# A nanobody against a tautomerase family protein

The target was a tautomerase family protein. The nanobody's site on it combined two helical stretches with neighbouring loops, one of them rich in glutamate.

Target sequence: MRLGSHAPDAAWESQSDESEEEKVMPVAEIHVHEGRYDEPRLAKLGEAIQGALEAVLEVPPEDYFRIVHILPSHGFTHTPSFLGLTYSEDFILLKLTFIAGRPKEVRLALLKELNVRIVAATGVSPDDLAVLLHELPGENISFGQGLAQRAHISGGT

Starting nanobody: EVQLVESGGGLVQPGGSLRLSCAASGFTLSKYSVSWVRQAPGKGLEWIGRINYKGAIILNPSLESLVTISRDNSKNTLYLQMNSLRAEDTATYYCARHKKTDPTSFGGIDYWGQGTTVTVSS

Co-folded model of the target and the binder:
């Protein structure tokens, strides 16, 4: 509720809605150990990530940016366990960067959906997926031409 | 004229259940993403869940076992079923329509209902 004693005033938000197109465009960086993910398994992993983004953030199917970092052992080091979780050589560190503005609860739902879909698609342990969500204001992202195409989107009041 | 009208609020005892309705007019509910959102007295907005234009439902994980969202397209009405209610569920409950271009953020909401108040008290 952004409102005080009145019903939420959709006019405060909706008055800027005419013809403006706002798109979610997450950038996914996937970090895995060398030798653990062949090309078919990476494809399933990518499809699972895209499916979660479509379900929770309603990303269009044609909108994706995915980078796979396949790292040798000296370039990807982590503890074998943390917070009661057990990590294997199938450990995945997923970093998602996207424009701010989703409620906390939507972001929590995204974390859950990512885990469910990736486990189902790849067979990894639910413990083996670590996720970082990086939110940026719209003015901090350029998709090209040196322009912040989403500079009109603010994470604050 | 686009309108969303919530109903079904009231006083309920702890452990009880309640079904809220959101009647939409002036637009076709199934063509938009629509959320349930609540605000407890003195607190900020808390997103409960969303049904999108394809009928897919995503819920706040902390409420997932307590709430169900459904839609009846023939009545152009959205529902929130709440079970095992607790005092902390006391709030004003809103349905909110998202812009097609921003279906997942509070900033993407273009219409809010008036809200219906749920009070959970013994």
């Amino acid at each position: 509720m952004r409102l005080g004693s009145h019903a939420p005033d959709a006019a405060w938000e909706s008055q800027s809605d005419e013809s403006e197109e706002e798109k979610v465009m997450p950038v996914a960086e996937i970090h895995v150990h060398e030798g653990r993910y062949d090309e078919p398994r990476l494809a399933k992993l990518g499809e699972a990530i895209q499916g979660a983004l479509e379900a929770v953030l309603e990303v269009p199917p044609e909108d994706y940016f995915r980078i796979v970092h396949i790292l040798p052992s000296h370039g990807f080091t982590h503890t074998p366990s943390f917070l009661g979780l057990t990590y294997s050589e199938d450990f995945i560190l997923l970093k998602l960067t996207f424009i701010a503005g989703r409620p906390k609860e939507v972001r929590l739902a995204l974390l859950k959906e990512l885990n469910v879909r990736i486990v189902a698609a790849t067979g990894v342990s639910p413990d083996d997926l670590a996720v970082l969500l990086h939110e940026l204001p719209g003015e901090n992202i350029s998709f090209g031409q040196g322009l912040a195409q989403r500079a009109h989107i603010s994470g604050g009041t | 004229e686009v309108q969303l009208v919530e109903s079904g609020g009231g006083l309920v005892q702890p452990g009880g259940s309640l079904r809220l309705s959101c009647a939409a007019s002036g637009f076709t509910l199934s063509k938009y993403s629509v959320s349930w959102v609540r605000q407890a007295p003195g607190k900020g907005l808390e997103w409960i869940g969303r049904i999108n234009y394809k009928g897919a439902i995503i819920l706040n994980p902390s409420l997932e076992s307590l709430v169900t969202i459904s839609r009846d397209n023939s009545k152009n009405t959205l529902y929130l079923q709440m079970n095992s209610l607790r005092a902390e569920d006391t709030a004003t409950y809103y349905c909110a329509r998202h812009k097609k271009t921003d279906p997942t953020s509070f900033g993407g909401i273009d219409y809010w209902g008036q809200g219906t108040t749920v009070t959970v008290s013994s």

All structures and binding effects came from predictions of the complex, and none was measured. Residues are numbered sequentially along each chain, without an antibody numbering scheme.

In the starting model, the binder's framework residues W47, N60, P61 and E64 lay along the target from P103 to K112. CDR1 and CDR2 met target A55, V56 and E58, while CDR3 reached target E22, L57, E58 and the G101–P103 loop.

## The base of CDR3 and the edge of CDR2

The first design carried K99R, at a CDR3 lysine with no lasting target contact. With this mutation, the binder's predicted hold on the target tightened. The arginine found no regular partner either, but the pose shifted. Binder W47 and F106 gained backbone hydrogen bonds to target E105 and G101, respectively, while binder R50 stopped packing against target E58. The benefit was probably indirect, and K99R was kept.

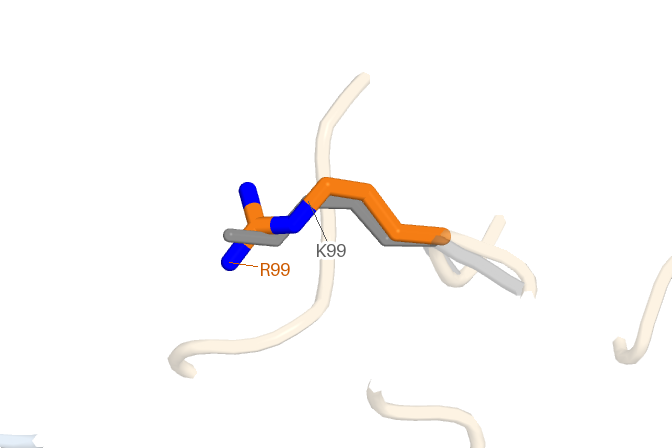
K99R, with the earlier binder laid onto the new pose and no target residue near enough to draw; close-ups show old side chains in gray, new ones in orange and target residues in blue. These views use one predicted model apiece and draw its polar contacts as dashes; the description keeps to bonds found in a majority of the models.

The next design combined A56N in CDR2 with D110E in CDR3, replacing two residues that did not consistently touch the target. The pair raised predicted affinity. The pose moved again, but neither new side chain engaged the target, so the contacts did not explain the gain. Both mutations were carried forward.

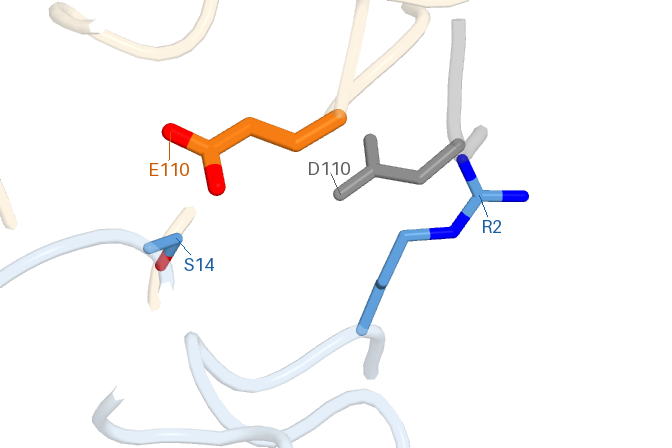
D110E, shown with target R2 and S14.

## CDR3 and the target loop around R102

T104S and G107D were made together. Binder T104 had rested against target L57 and E58 and hydrogen-bonded to target R102, whereas G107 had no stable contact. The resulting binder was predicted to grip about as firmly as the best design so far. Serine kept the contacts with L57 and R102, exchanging the packing against E58 for a hydrogen bond to the L57 backbone. The aspartate only grazed target S154–G156. Elsewhere, binder W47 lost its packing against target P103, and binder F106 its bond to target G101. Gains and losses may have cancelled, and neither mutation was kept.

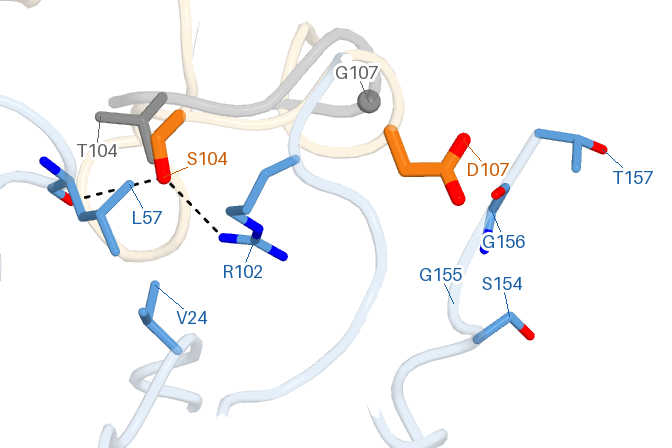
T104S and G107D, with target V24, L57, R102 and S154–T157.

Another design paired D102W with P103H. By this stage binder D102 lay against target K23 and formed a salt bridge with target R102, while binder P103 touched target E58. In the prediction, these mutations left the binder binding far less tightly, and they were dropped. No reliable pose emerged. Losing the salt bridge, adding bulk and removing proline's restraint on the loop were all plausible causes.

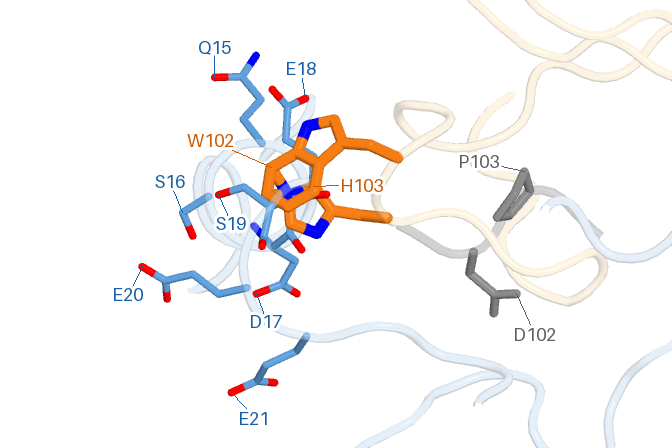
D102W and P103H laid onto the earlier design's pose, with target Q15–E21.

T101G and D102N changed a threonine that brushed target D17, E21 and K23, along with the same salt-bridging aspartate. The expected effect on affinity was strongly detrimental, and neither was retained. The binder could not be placed with confidence. Asparagine resembles aspartate in size but lacks its charge, and glycine frees the backbone, so either could have unsettled CDR3.

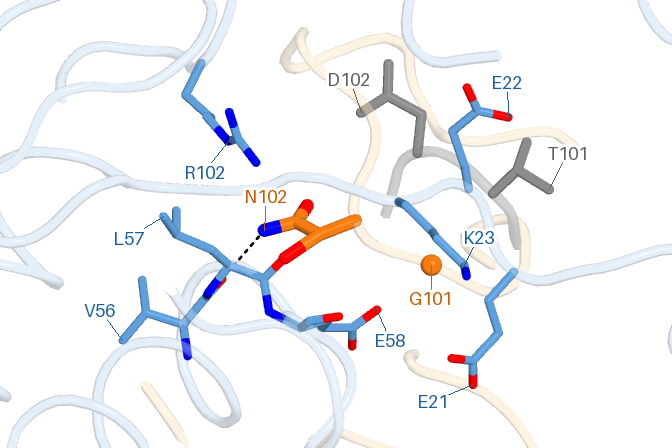
T101G and D102N, with target E21–K23, V56–E58 and R102.

T104S was then combined with S105G. The threonine had contacted target L57, E58 and R102, and binder S105 had sat against target G101. This binder was predicted to bind much more loosely and was set aside. In a shifted pose, S104 again bonded to target R102 and the L57 backbone, while the new glycine only skimmed target G101–P103. Since T104S had been tolerated beside G107D, suspicion fell on lost packing or added flexibility at position 105, although S105G was not tested alone.

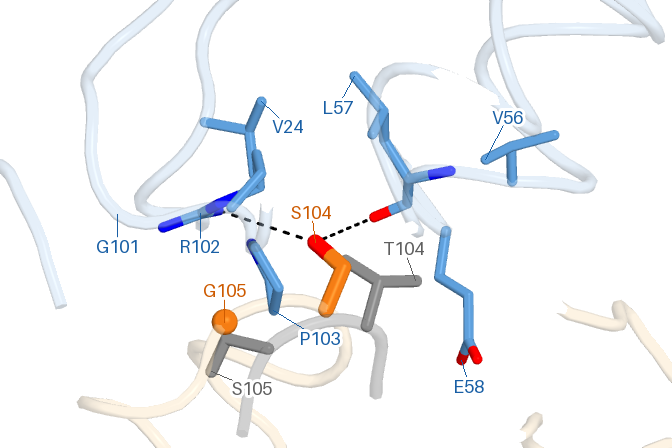
T104S and S105G, with target V24, V56–E58 and G101–P103.

## Around target E58, the C-terminus and the acidic loop

N52T and G107K replaced a CDR2 asparagine that lay against target E58 and a CDR3 glycine without a regular partner. With these mutations, the modelled hold on the target tightened. Threonine preserved the E58 contact, and lysine lightly touched G156 and T157 at the target's C-terminus. As the pose shifted, binder T101 settled against target E20, and binder F106 lost its backbone bond to target G101. Extra positive charge may have suited this acidic site, but the two contributions could not be separated. Both mutations joined the best design so far.

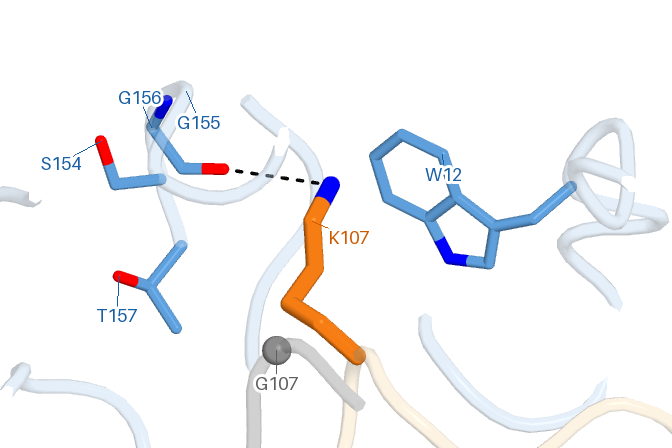
G107K, with target W12 and S154–T157.

T101D alone changed the threonine now resting against target E20. It lowered predicted affinity and was not kept. The aspartate made only glancing contact with target E21 and K23. The likely cost was the loss of threonine's fit against E20, perhaps compounded by placing a negative charge beside a run of glutamates.

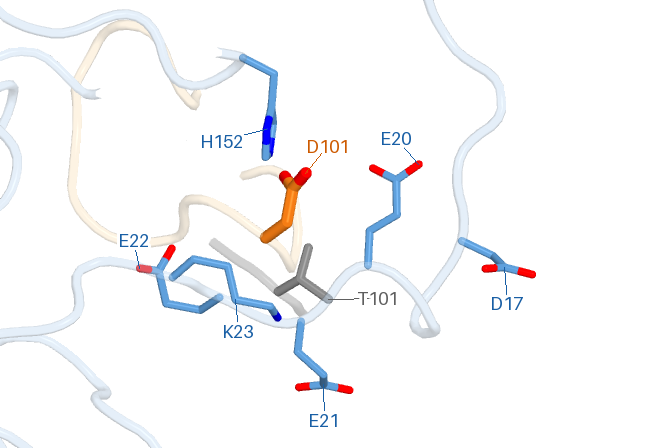
T101D, with target D17, E20–K23 and H152.

In CDR2, T52H and I58Y replaced residues that touched target E58 and V56, respectively. They yielded a binder predicted to grip far less firmly than the best design so far, and were discarded. There was no dependable pose to inspect, but the two rings may have been too large for a surface that had accommodated threonine and isoleucine.

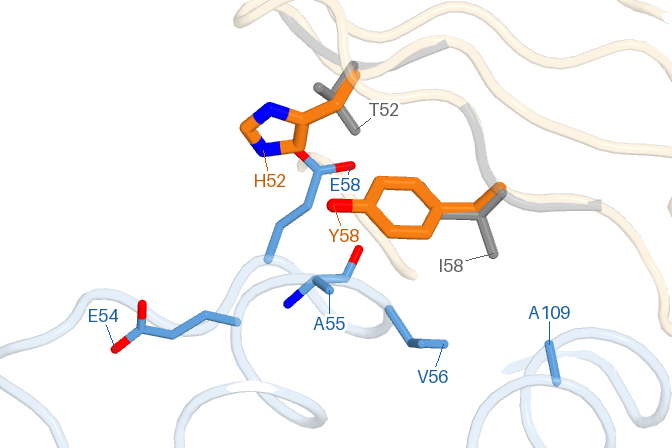
T52H and I58Y laid onto the earlier design's pose, with target E54–V56, E58 and A109.

T104S was next paired with E110D. Binder T104 still met target L57, E58 and R102, and E110 had no persistent contact. The pair left predicted binding about as tight as before. Serine again held target L57 and R102, the pose moved, and binder Y94 picked up a contact with target L3. Both serine and threonine offer a hydroxyl for R102, which probably explained why the exchange could be tolerated. Neither mutation was adopted.

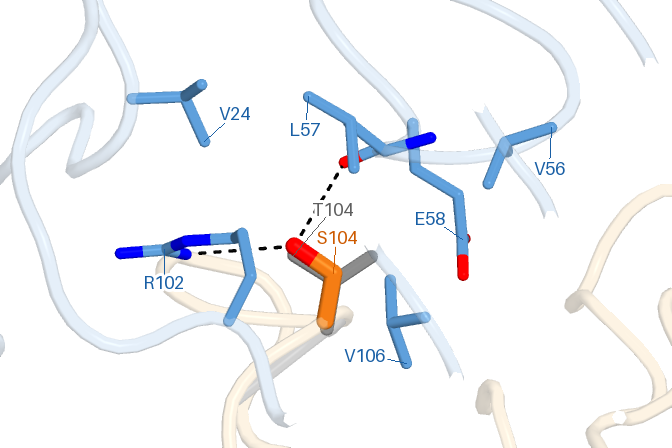
T104S, with target V24, V56–E58, R102 and V106.

T101G and T104G removed two threonine side chains, one facing target E20 and the other contacting target L57, E58 and R102. The computed effect on affinity was severely detrimental, and the design was dropped. No trustworthy pose was found. Glycine supplies neither a hydroxyl nor side-chain packing, and two of them may also have made the loop too mobile.

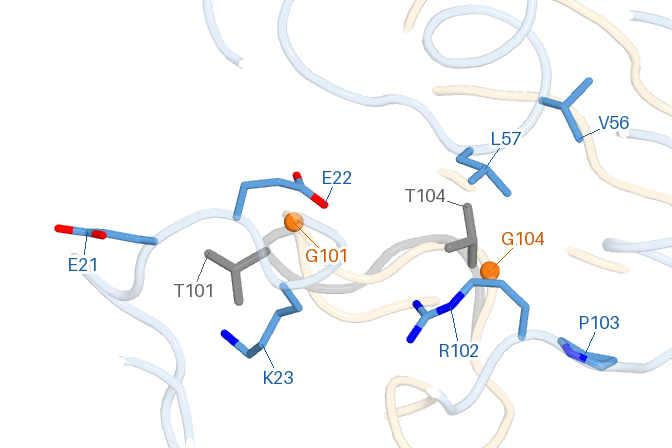
T101G and T104G laid onto the earlier design's pose, with target E21–K23, V56, L57, R102 and P103.

T101E and D102E altered the threonine beside target E20 and the aspartate that engaged target K23 and R102. This binder was expected to bind far more loosely and was not carried forward. Binder E101 lay against target E21, while binder E102 held no consistent contact. The salt bridge disappeared although the charge was conserved, suggesting that side-chain length mattered at position 102. Repulsion at position 101 could also have contributed.

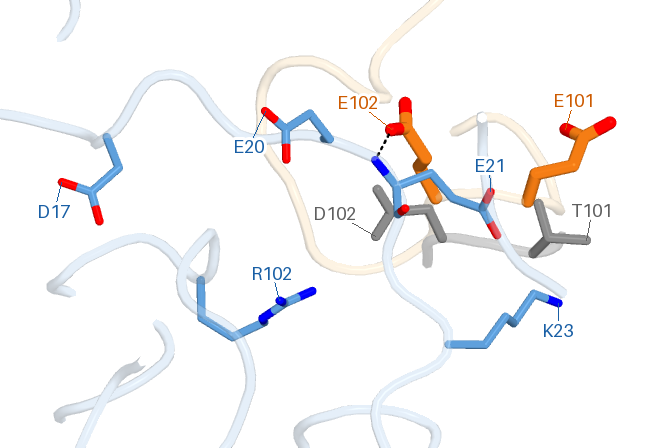
T101E and D102E, with target D17, E20, E21, K23 and R102.

## Across the three CDRs

S33R was combined with T101I. Binder S33, in CDR1, had hydrogen-bonded to target E58, and T101 had touched target E20. With this pair, the predicted hold loosened greatly, and neither was kept. The binder's placement was uncertain. Arginine might have crowded E58, which already paired with binder R50, while isoleucine would have presented a nonpolar group to a highly charged loop.

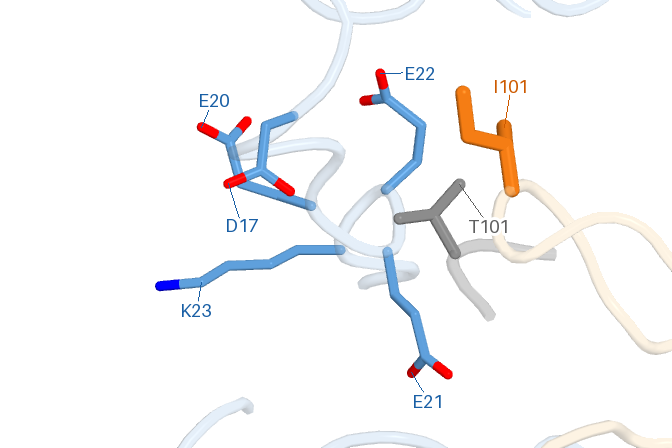
T101I, with target D17 and E20–K23.

R99Y and T101Y replaced an arginine with no lasting target contact and the threonine against target E20. They sharply lowered predicted affinity and were rejected. Without a settled pose, the cause remained open. Two bulky rings could have reshaped CDR3, and the lost positive charge may also have mattered.

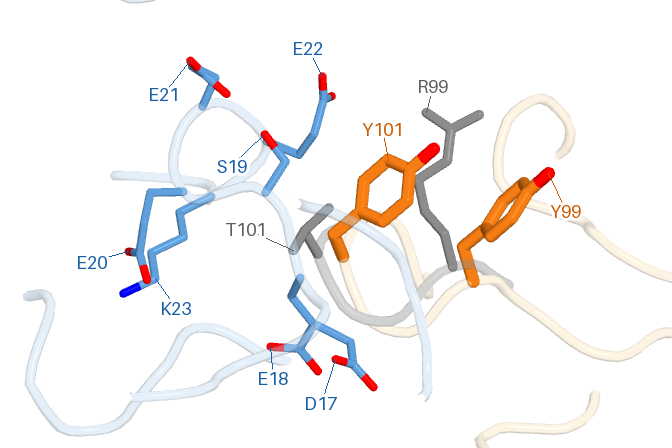
R99Y and T101Y, with target D17–K23.

T52Y and K107L changed the threonine against target E58 and the lysine that brushed target G156 and T157. The resulting binder was modelled as gripping far less firmly than the best design so far, which stayed in place. It had no reliable pose. As with T52H, a ring at position 52 may have been too large, though losing the lysine's charge was another possible cause.

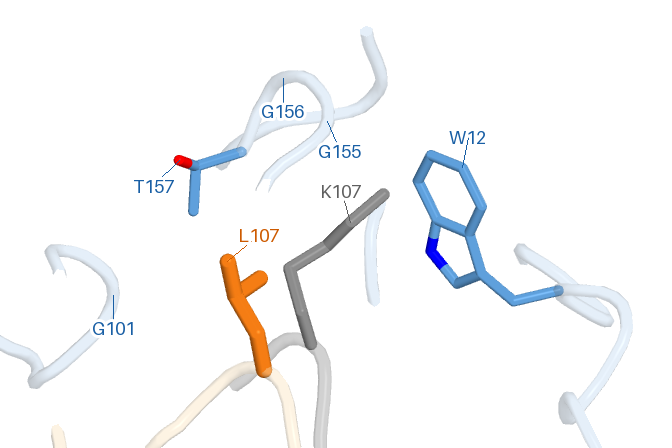
K107L laid onto the earlier design's pose, with target W12, G101 and G155–T157.

## The interface as a whole

The best design overall carried N52T, A56N, K99R, G107K and D110E. Its predicted binding was far better than that of the starting nanobody, and its interface was modelled with moderate confidence.

Final nanobody: EVQLVESGGGLVQPGGSLRLSCAASGFTLSKYSVSWVRQAPGKGLEWIGRITYKGNIILNPSLESLVTISRDNSKNTLYLQMNSLRAEDTATYYCARHRKTDPTSFKGIEYWGQGTTVTVSS

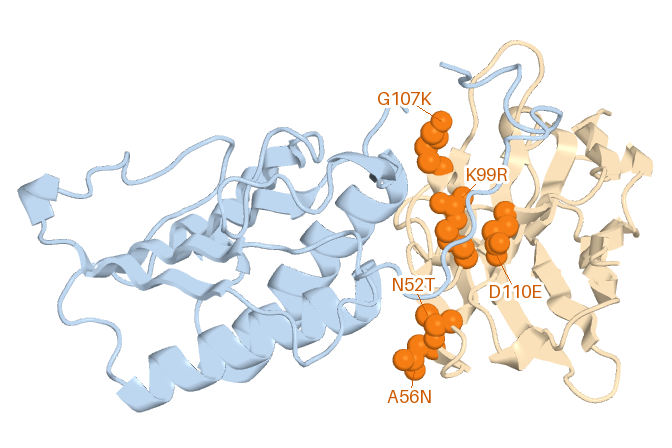
The final complex, with the target in pale blue, the binder in pale orange and the side chains that differ from the start as orange spheres.

The predictions favored a binder that surrounded target E58 with a hydrogen bond from S33, a salt bridge from R50 and compact residues at binder positions 52 and 103, with binder I58 against target V56. Binder W47, P61 and F106 supplied ring surfaces for the target patch of P103, V106, L108 and A109, and binder E64 paired with target K112. Those four positions and R50 were never varied.

In CDR3, the predictions favored threonine at 101, aspartate at 102 to pair with target R102, proline at 103, a small hydroxyl side chain at 104 and serine at 105. Arginine was preferred to lysine at 99, apparently indirectly. They disfavored an acid at 101 facing the target's glutamates, glycine in place of the contacting threonines and serine, and bulky replacements around target E58 or within CDR3. Most of these preferences rested on paired mutations, as only K99R and T101D were examined alone.